Q: The target is acyl-CoA-binding domain-containing protein 2 from rice, and the binder is a nanobody. How does the starting design sit on it?

Target: MGLQEEFEEFAEKAKTLPDTISNEDKLLLYGLYKQATVGPVTTGRPGIFNLKDRYKWDAWKAVEGKSKEEAMADYITKVKQLLEEASASTS

Starting nanobody: EVQLVESGGGLVQPGRSLTLSCAASGSTISNAFIGWYRQAPGKQRELVAAIAGSEIDYADSVKGRFTISRDNAKNSIYLQMNSLRPEDTALYYCARPYRRNLLYFYWGQGTQVTVSS

Predicted complex (target, then binder):
Amino acid sequence: MGLQEEFEEFAEKAKTLPDTISNEDKLLLYGLYKQATVGPVTTGRPGIFNLKDRYKWDAWKAVEGKSKEEAMADYITKVKQLLEEASASTS
Amino acid sequence: EVQLVESGGGLVQPGRSLTLSCAASGSTISNAFIGWYRQAPGKQRELVAAIAGSEIDYADSVKGRFTISRDNAKNSIYLQMNSLRPEDTALYYCARPYRRNLLYFYWGQGTQVTVSS
């Protein structure tokens, strides 16, 4: 299975993550996903009146030094970790 | 424990001014996002002025009339409200995000501003 195929698999699996995962982890997944699919940030930083969009942009900006392939690999690793944590906490 | 305490509200006639204060304790406010929000009866809470570091912005409805400022020595944020209008009548809150969870906010109890002739 190639890296792109595995990335797409875990992007689909990430939809099953509970809403209770931390906002820090949600932002990290968002940033890695954008870096993996788009590359480095393409827009200016949102203004302070758009605080949620600003946090999302900052999360994307924070990973801009990664190649698309590195971002895919890191995304897969993080989703696997969160899925395991979610399974452990359902008992 | 972080606490935010608003003060300076009151009943004023249209065209007058008020200064609101937001005193923070339990954490420093330097560089943090601090917003002034207001909620009129029957309406959703809206952001009217914000400061983060040196960056300041305002809602269009208050630009040119309201000025936000920060005094780091007093750990306080101020809102100077000039040329007040009946539409500015609301409960005014200051708020800041949690350090570790930027989508949750500490809120003050609010201070009432009523603009009426």

A: Every structure and outcome here is computed, and none is measured. Numbering runs sequentially along each chain, without an antibody scheme. The binder's F33, L47, A50, E55, D57 and A59 gather around target loop residues I48 and F49, with E55 also forming a salt bridge to target R54. The binder's CDR3 meets target N23, L51, K52 and Y55, all in helices.

Q: Binder I29, in CDR1, has no stable contact with the target. Which way does I29V shift affinity?

A: Neither way; predicted affinity is about unchanged, so the parent sequence, meaning the best design so far, stays. V29 also makes no lasting contact. CDR3 loses some contacts with target N23 and Y55, while binder R100 gains a backbone hydrogen bond to N23.

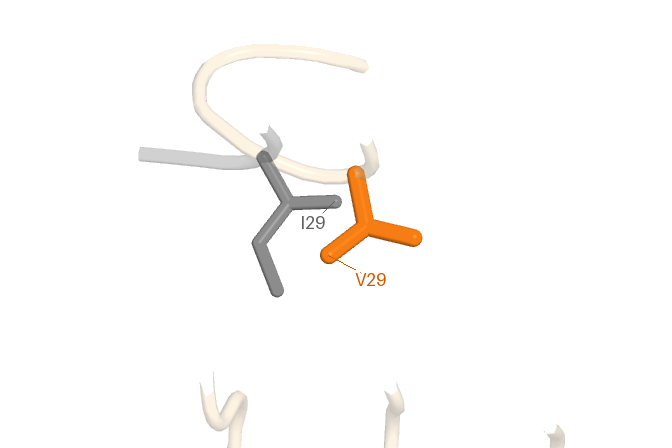
I29V, with no target residue near enough to draw; close-ups show old side chains in gray, new ones in orange and target residues in blue. The close-ups each come from a single predicted structure, whose polar contacts are dashed; the discussion ignores those that don't recur across predictions.

Q: Binder F33 lies against target I48 and L51, A52 grazes I48, and D57 rests on I48 and F49. Is the binder worse after F33V, A52V and D57I?

A: Yes, it is predicted to bind far worse. No reliable pose emerges. Branched aliphatic side chains may fit poorly around target I48, but no single edit can be blamed.

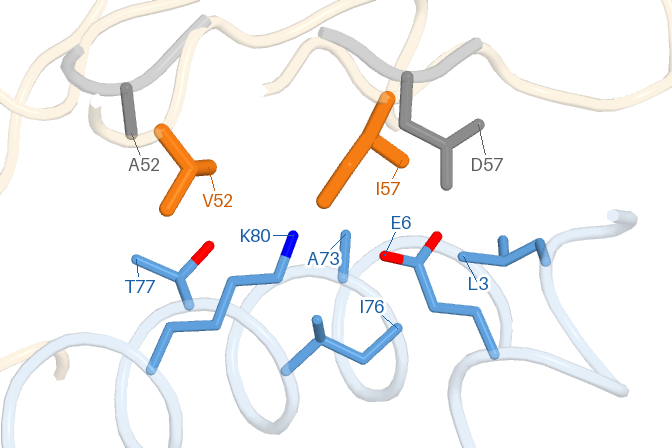
D57I and A52V, with the old binder overlaid on the new pose, near target L3, E6, A73, I76, T77 and K80.

Q: Binder A50, in CDR2, sits against target I48 and F49. Is A50W harmful or helpful?

A: Very harmful, by prediction. The mutant cannot be placed with confidence. Tryptophan is probably too large for a spot where the target loop comes close to alanine's methyl group.

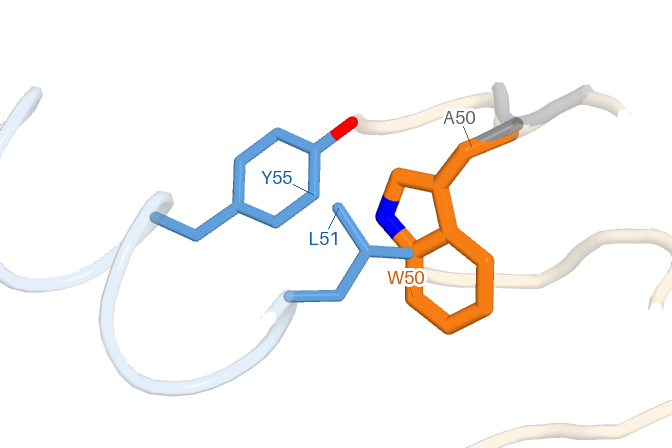
A50W, with the old binder overlaid on the new pose, and target L51 and Y55.

Q: In CDR3, N101 hydrogen-bonds to target N23, while L102 leans on target Y55 and bonds to it through the backbone. Do N101D and L102R make the binder stickier?

A: Yes, slightly stickier in the prediction, and this mutant becomes the parent sequence. D101 keeps its contacts and adds a hydrogen bond to the backbone of target N23, while R102 holds Y55 as leucine does. Aspartate's strength as a hydrogen-bond acceptor may help, though the edits are not separated.

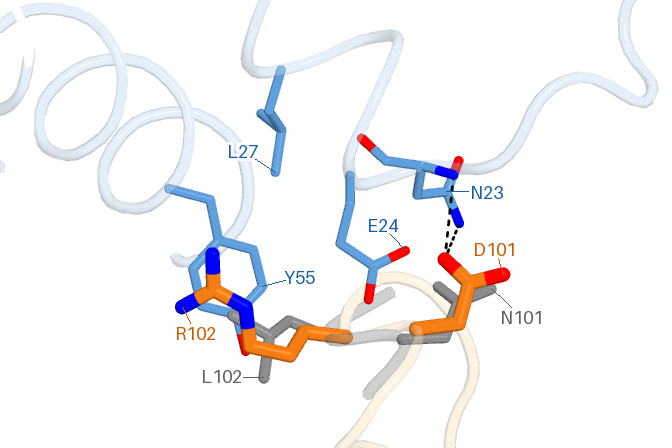
N101D and L102R beside target N23, E24, L27 and Y55.

Q: Binder Y58 brushes target F49, R102 holds target Y55, and L103 lies on target N23, K52 and Y55. Do Y58F, R102I and L103Q compromise recognition?

A: No, predicted recognition is about the same, and the edits are not kept. F58 stays marginal and Q103 loses its hold. I102 gives up the backbone bond but covers target L51, K52 and Y55. Binder R99 gains a salt bridge to target E24, and R100 a backbone bond to target N23, so CDR3 seems to compensate by rearranging.

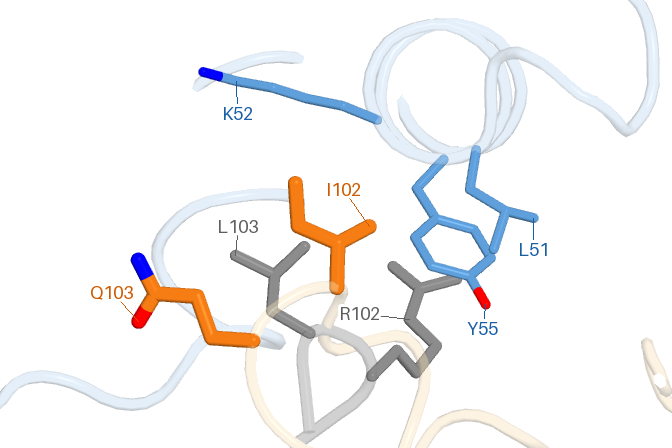
R102I and L103Q, with the old binder overlaid on the new pose, near target L51, K52 and Y55.

Q: Binder D57 rests on target I48 and F49, P97 skims target L51 and Y55, and D101 bonds to target N23. Are D57E, P97W and D101R deleterious together?

A: Yes, they are predicted to be deleterious, and the pose is too uncertain for reading contacts. A longer acid, a bulky ring in place of proline or the reversed charge could each be responsible.

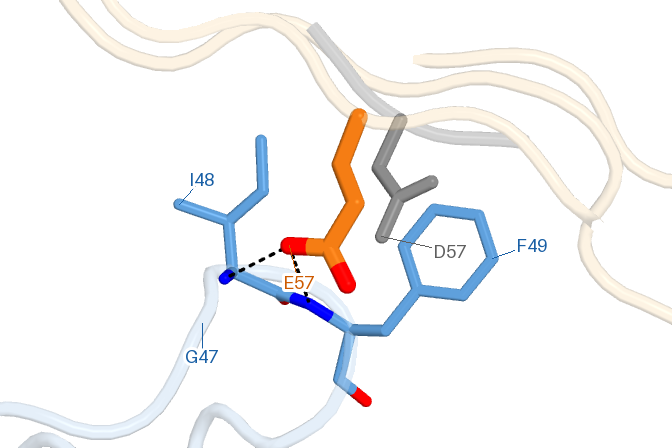
D57E beside target G47, I48 and F49.

Q: Binder A52, R100 and Y104 only graze target I48, E24 and N23, respectively. Where do A52L, R100G and Y104P move affinity?

A: Downward; predicted affinity drops, with no dependable pose. Glycine loosens a backbone and proline restricts it, so CDR3 may lose its shape, although the leucine's part is unresolved here.

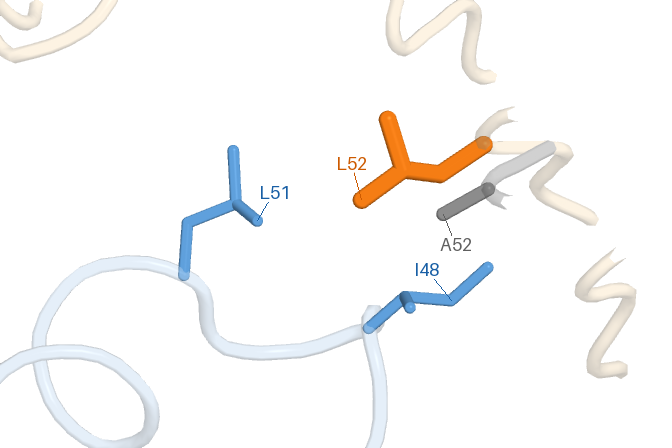
A52L beside target I48 and L51.

Q: Binder L103 contacts target N23, K52 and Y55. Does L103F bind worse than the parent sequence?

A: No, it is predicted to bind better, and the edit is carried forward. F103 keeps those neighbours and also reaches target L27. The larger, flat ring probably fills the space between these helical residues more completely.

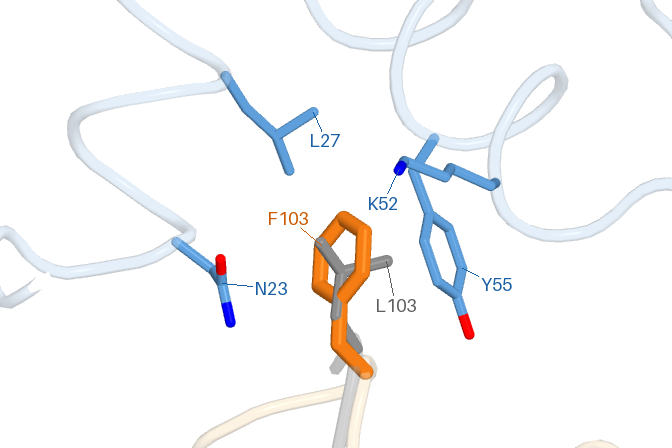
L103F among target N23, L27, K52 and Y55.

Q: Binder P97, at the base of CDR3, now just skims target Y55. Does P97T harm or help the complex?

A: Neither; it is modelled as roughly neutral and is not kept. T97 only brushes target L51 and Y55, suggesting that proline's rigidity is dispensable here.

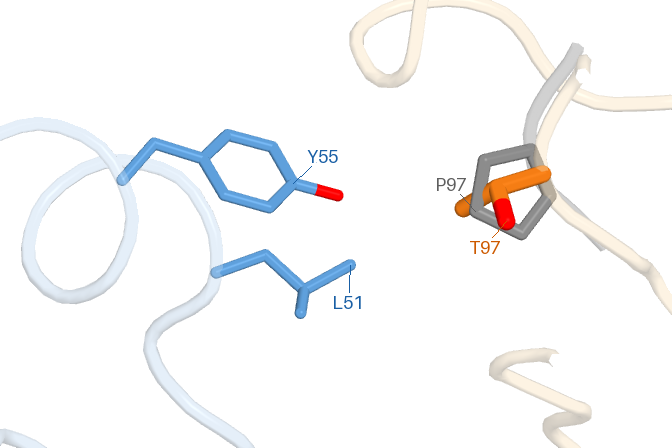
P97T near target L51 and Y55.

Q: Binder I56, in CDR2, makes glancing contact with target I48. Does I56T make the nanobody stickier?

A: No, it is expected to be about equally sticky, so the parent sequence stands. Threonine touches I48 just as lightly, so there is probably little hydrophobic contact to lose.

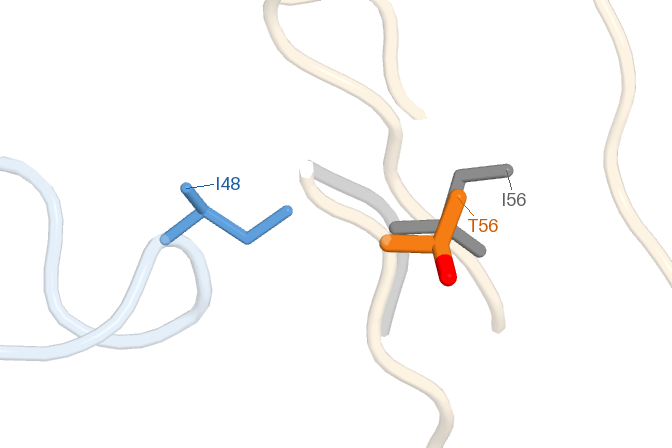
I56T near target I48.

Q: Binder E55 lies along target I48 and pairs with target R54. Does E55W compromise recognition?

A: Yes, predicted recognition is severely compromised, and no trustworthy pose remains. Tryptophan cannot form the salt bridge, a likely cause, though its bulk may also interfere.

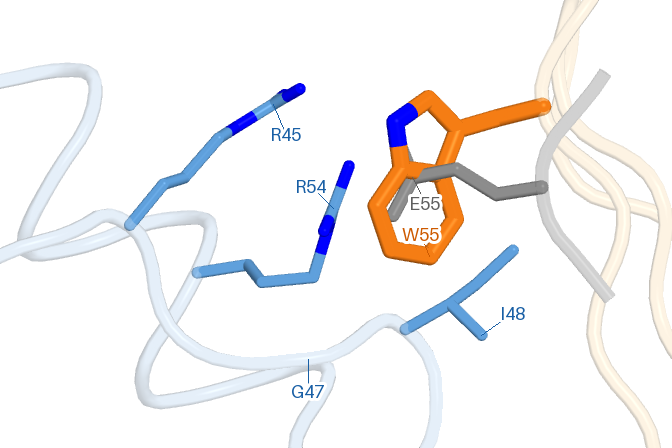
E55W beside target R45, G47, I48 and R54.

Q: Binder Y98, in CDR3, has no persistent target contact. Is Y98R deleterious to binding?

A: No, it is predicted to be neutral, and the parent sequence is unchanged. R98 does not engage the target either. Binder D101 loses its packing against target N23 and sits near the like charge of target E24, apparently at little net cost.

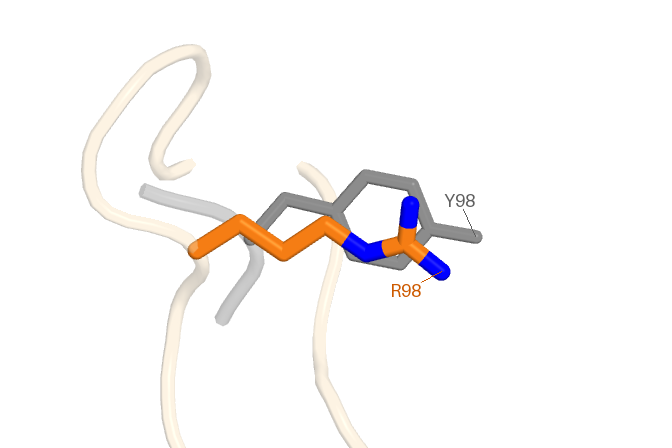
Y98R, with no target residue close enough to show.

Q: Binder F103 nestles among target N23, L27, K52 and Y55. In which direction does F103Y shift affinity?

A: Neither; computed affinity is about the same, and phenylalanine stays. Y103 keeps all those neighbours but L27. Binder R102 loses a salt bridge it has in the parent sequence with target E24, while E55 gains one with target R45. These shifts may offset each other.

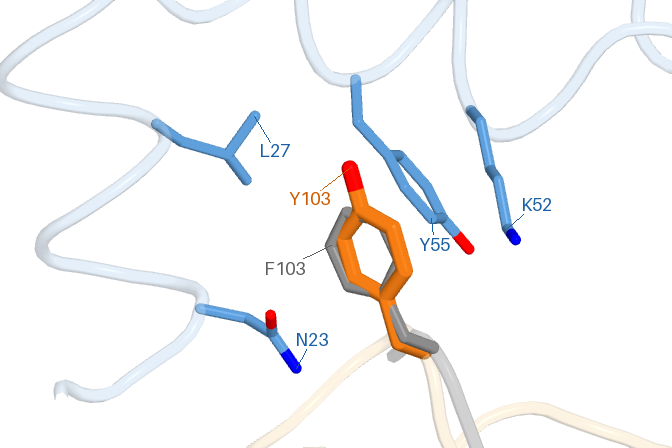
F103Y with target N23, L27, K52 and Y55.

Q: Binder E55 meets target I48 and R54, and D101 bonds to target N23. Is a mutant with E55Y and D101T a worse binder?

A: Yes, far worse by prediction, with no convincing placement. As with E55W, an aromatic ring replaces the acid facing target R54, which suggests a shared cause, but D101T may contribute.

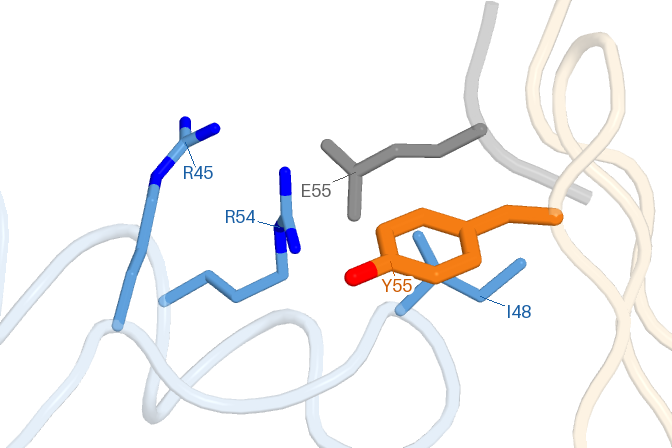
E55Y beside target R45, I48 and R54.

Q: Binder A32, in CDR1, and Y98 lack stable target contacts, and A52 grazes target I48. Are A32V, A52L and Y98R harmful or helpful?

A: Helpful, by prediction, and all three enter the parent sequence. L52 now sits against target I48, while V32 and R98 make no lasting contact. Added hydrophobic packing is a plausible reason, especially as Y98R alone is neutral, but an indirect effect of V32 is possible. This also suggests that the earlier loss involving A52L owes more to R100G or Y104P.

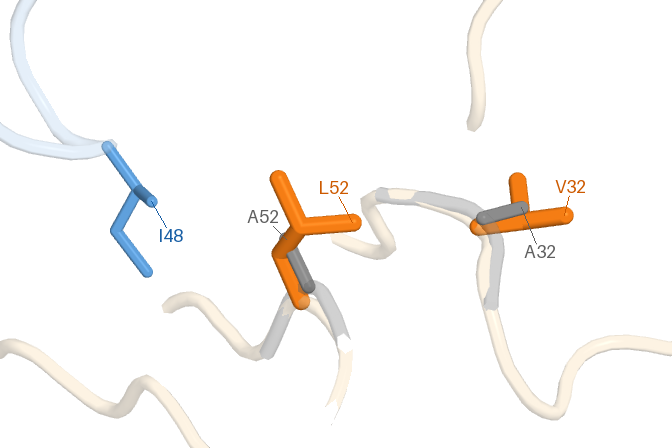
A52L and A32V with target I48.

Q: Binder F33, in CDR1, spans target I48 and L51. Does F33M make the binder stickier?

A: No, it is predicted to be less sticky, so F33 stays. M33 keeps target L51 but loses I48. A flexible chain apparently cannot cover both as the broad ring does.

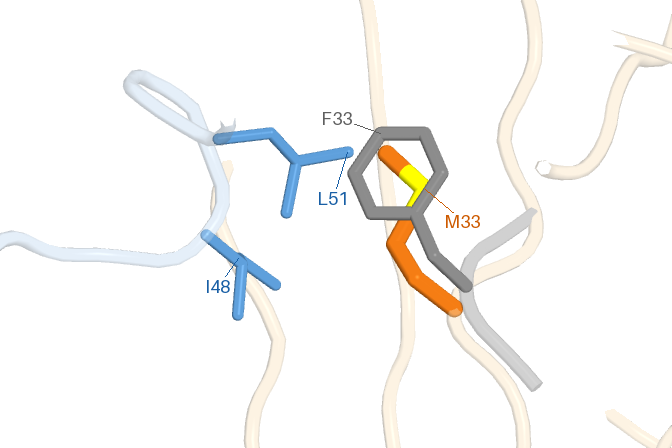
F33M beside target I48 and L51.

Q: Which design comes out best overall?

A: The one carrying A32V, A52L, Y98R, N101D, L102R and L103F. It is predicted to bind far better than the start, with moderate confidence in the modelled interface.

Final nanobody: EVQLVESGGGLVQPGRSLTLSCAASGSTISNVFIGWYRQAPGKQRELVAAILGSEIDYADSVKGRFTISRDNAKNSIYLQMNSLRPEDTALYYCARPRRRDRFYFYWGQGTQVTVSS

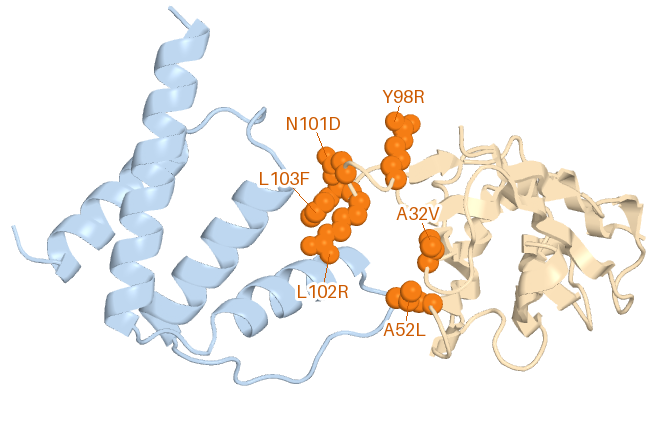
The whole final complex, with the target pale blue, the binder pale orange and side chains that differ from the start as orange spheres.

Q: What does this target want from a binder?

A: The predictions favor a close, largely hydrophobic fit around target I48 and F49. On the binder, that means an aromatic F33, a small A50 and probably leucine at 52, supported by L47, D57 and A59. They also favor an acidic E55 facing target R54.

In CDR3, they favor an aromatic ring at 103 against target N23, K52 and Y55, with phenylalanine also reaching L27. Binder D101 bonding to target N23 and R102 meeting target E24 and Y55 are slightly favored as a pair.

The predictions argue against bulk at binder position 50, aromatics at 55 and losing the ring at 33, and less firmly against introducing glycine and proline into CDR3. The single edits at binder positions 29, 56, 97 and 98 make little predicted difference.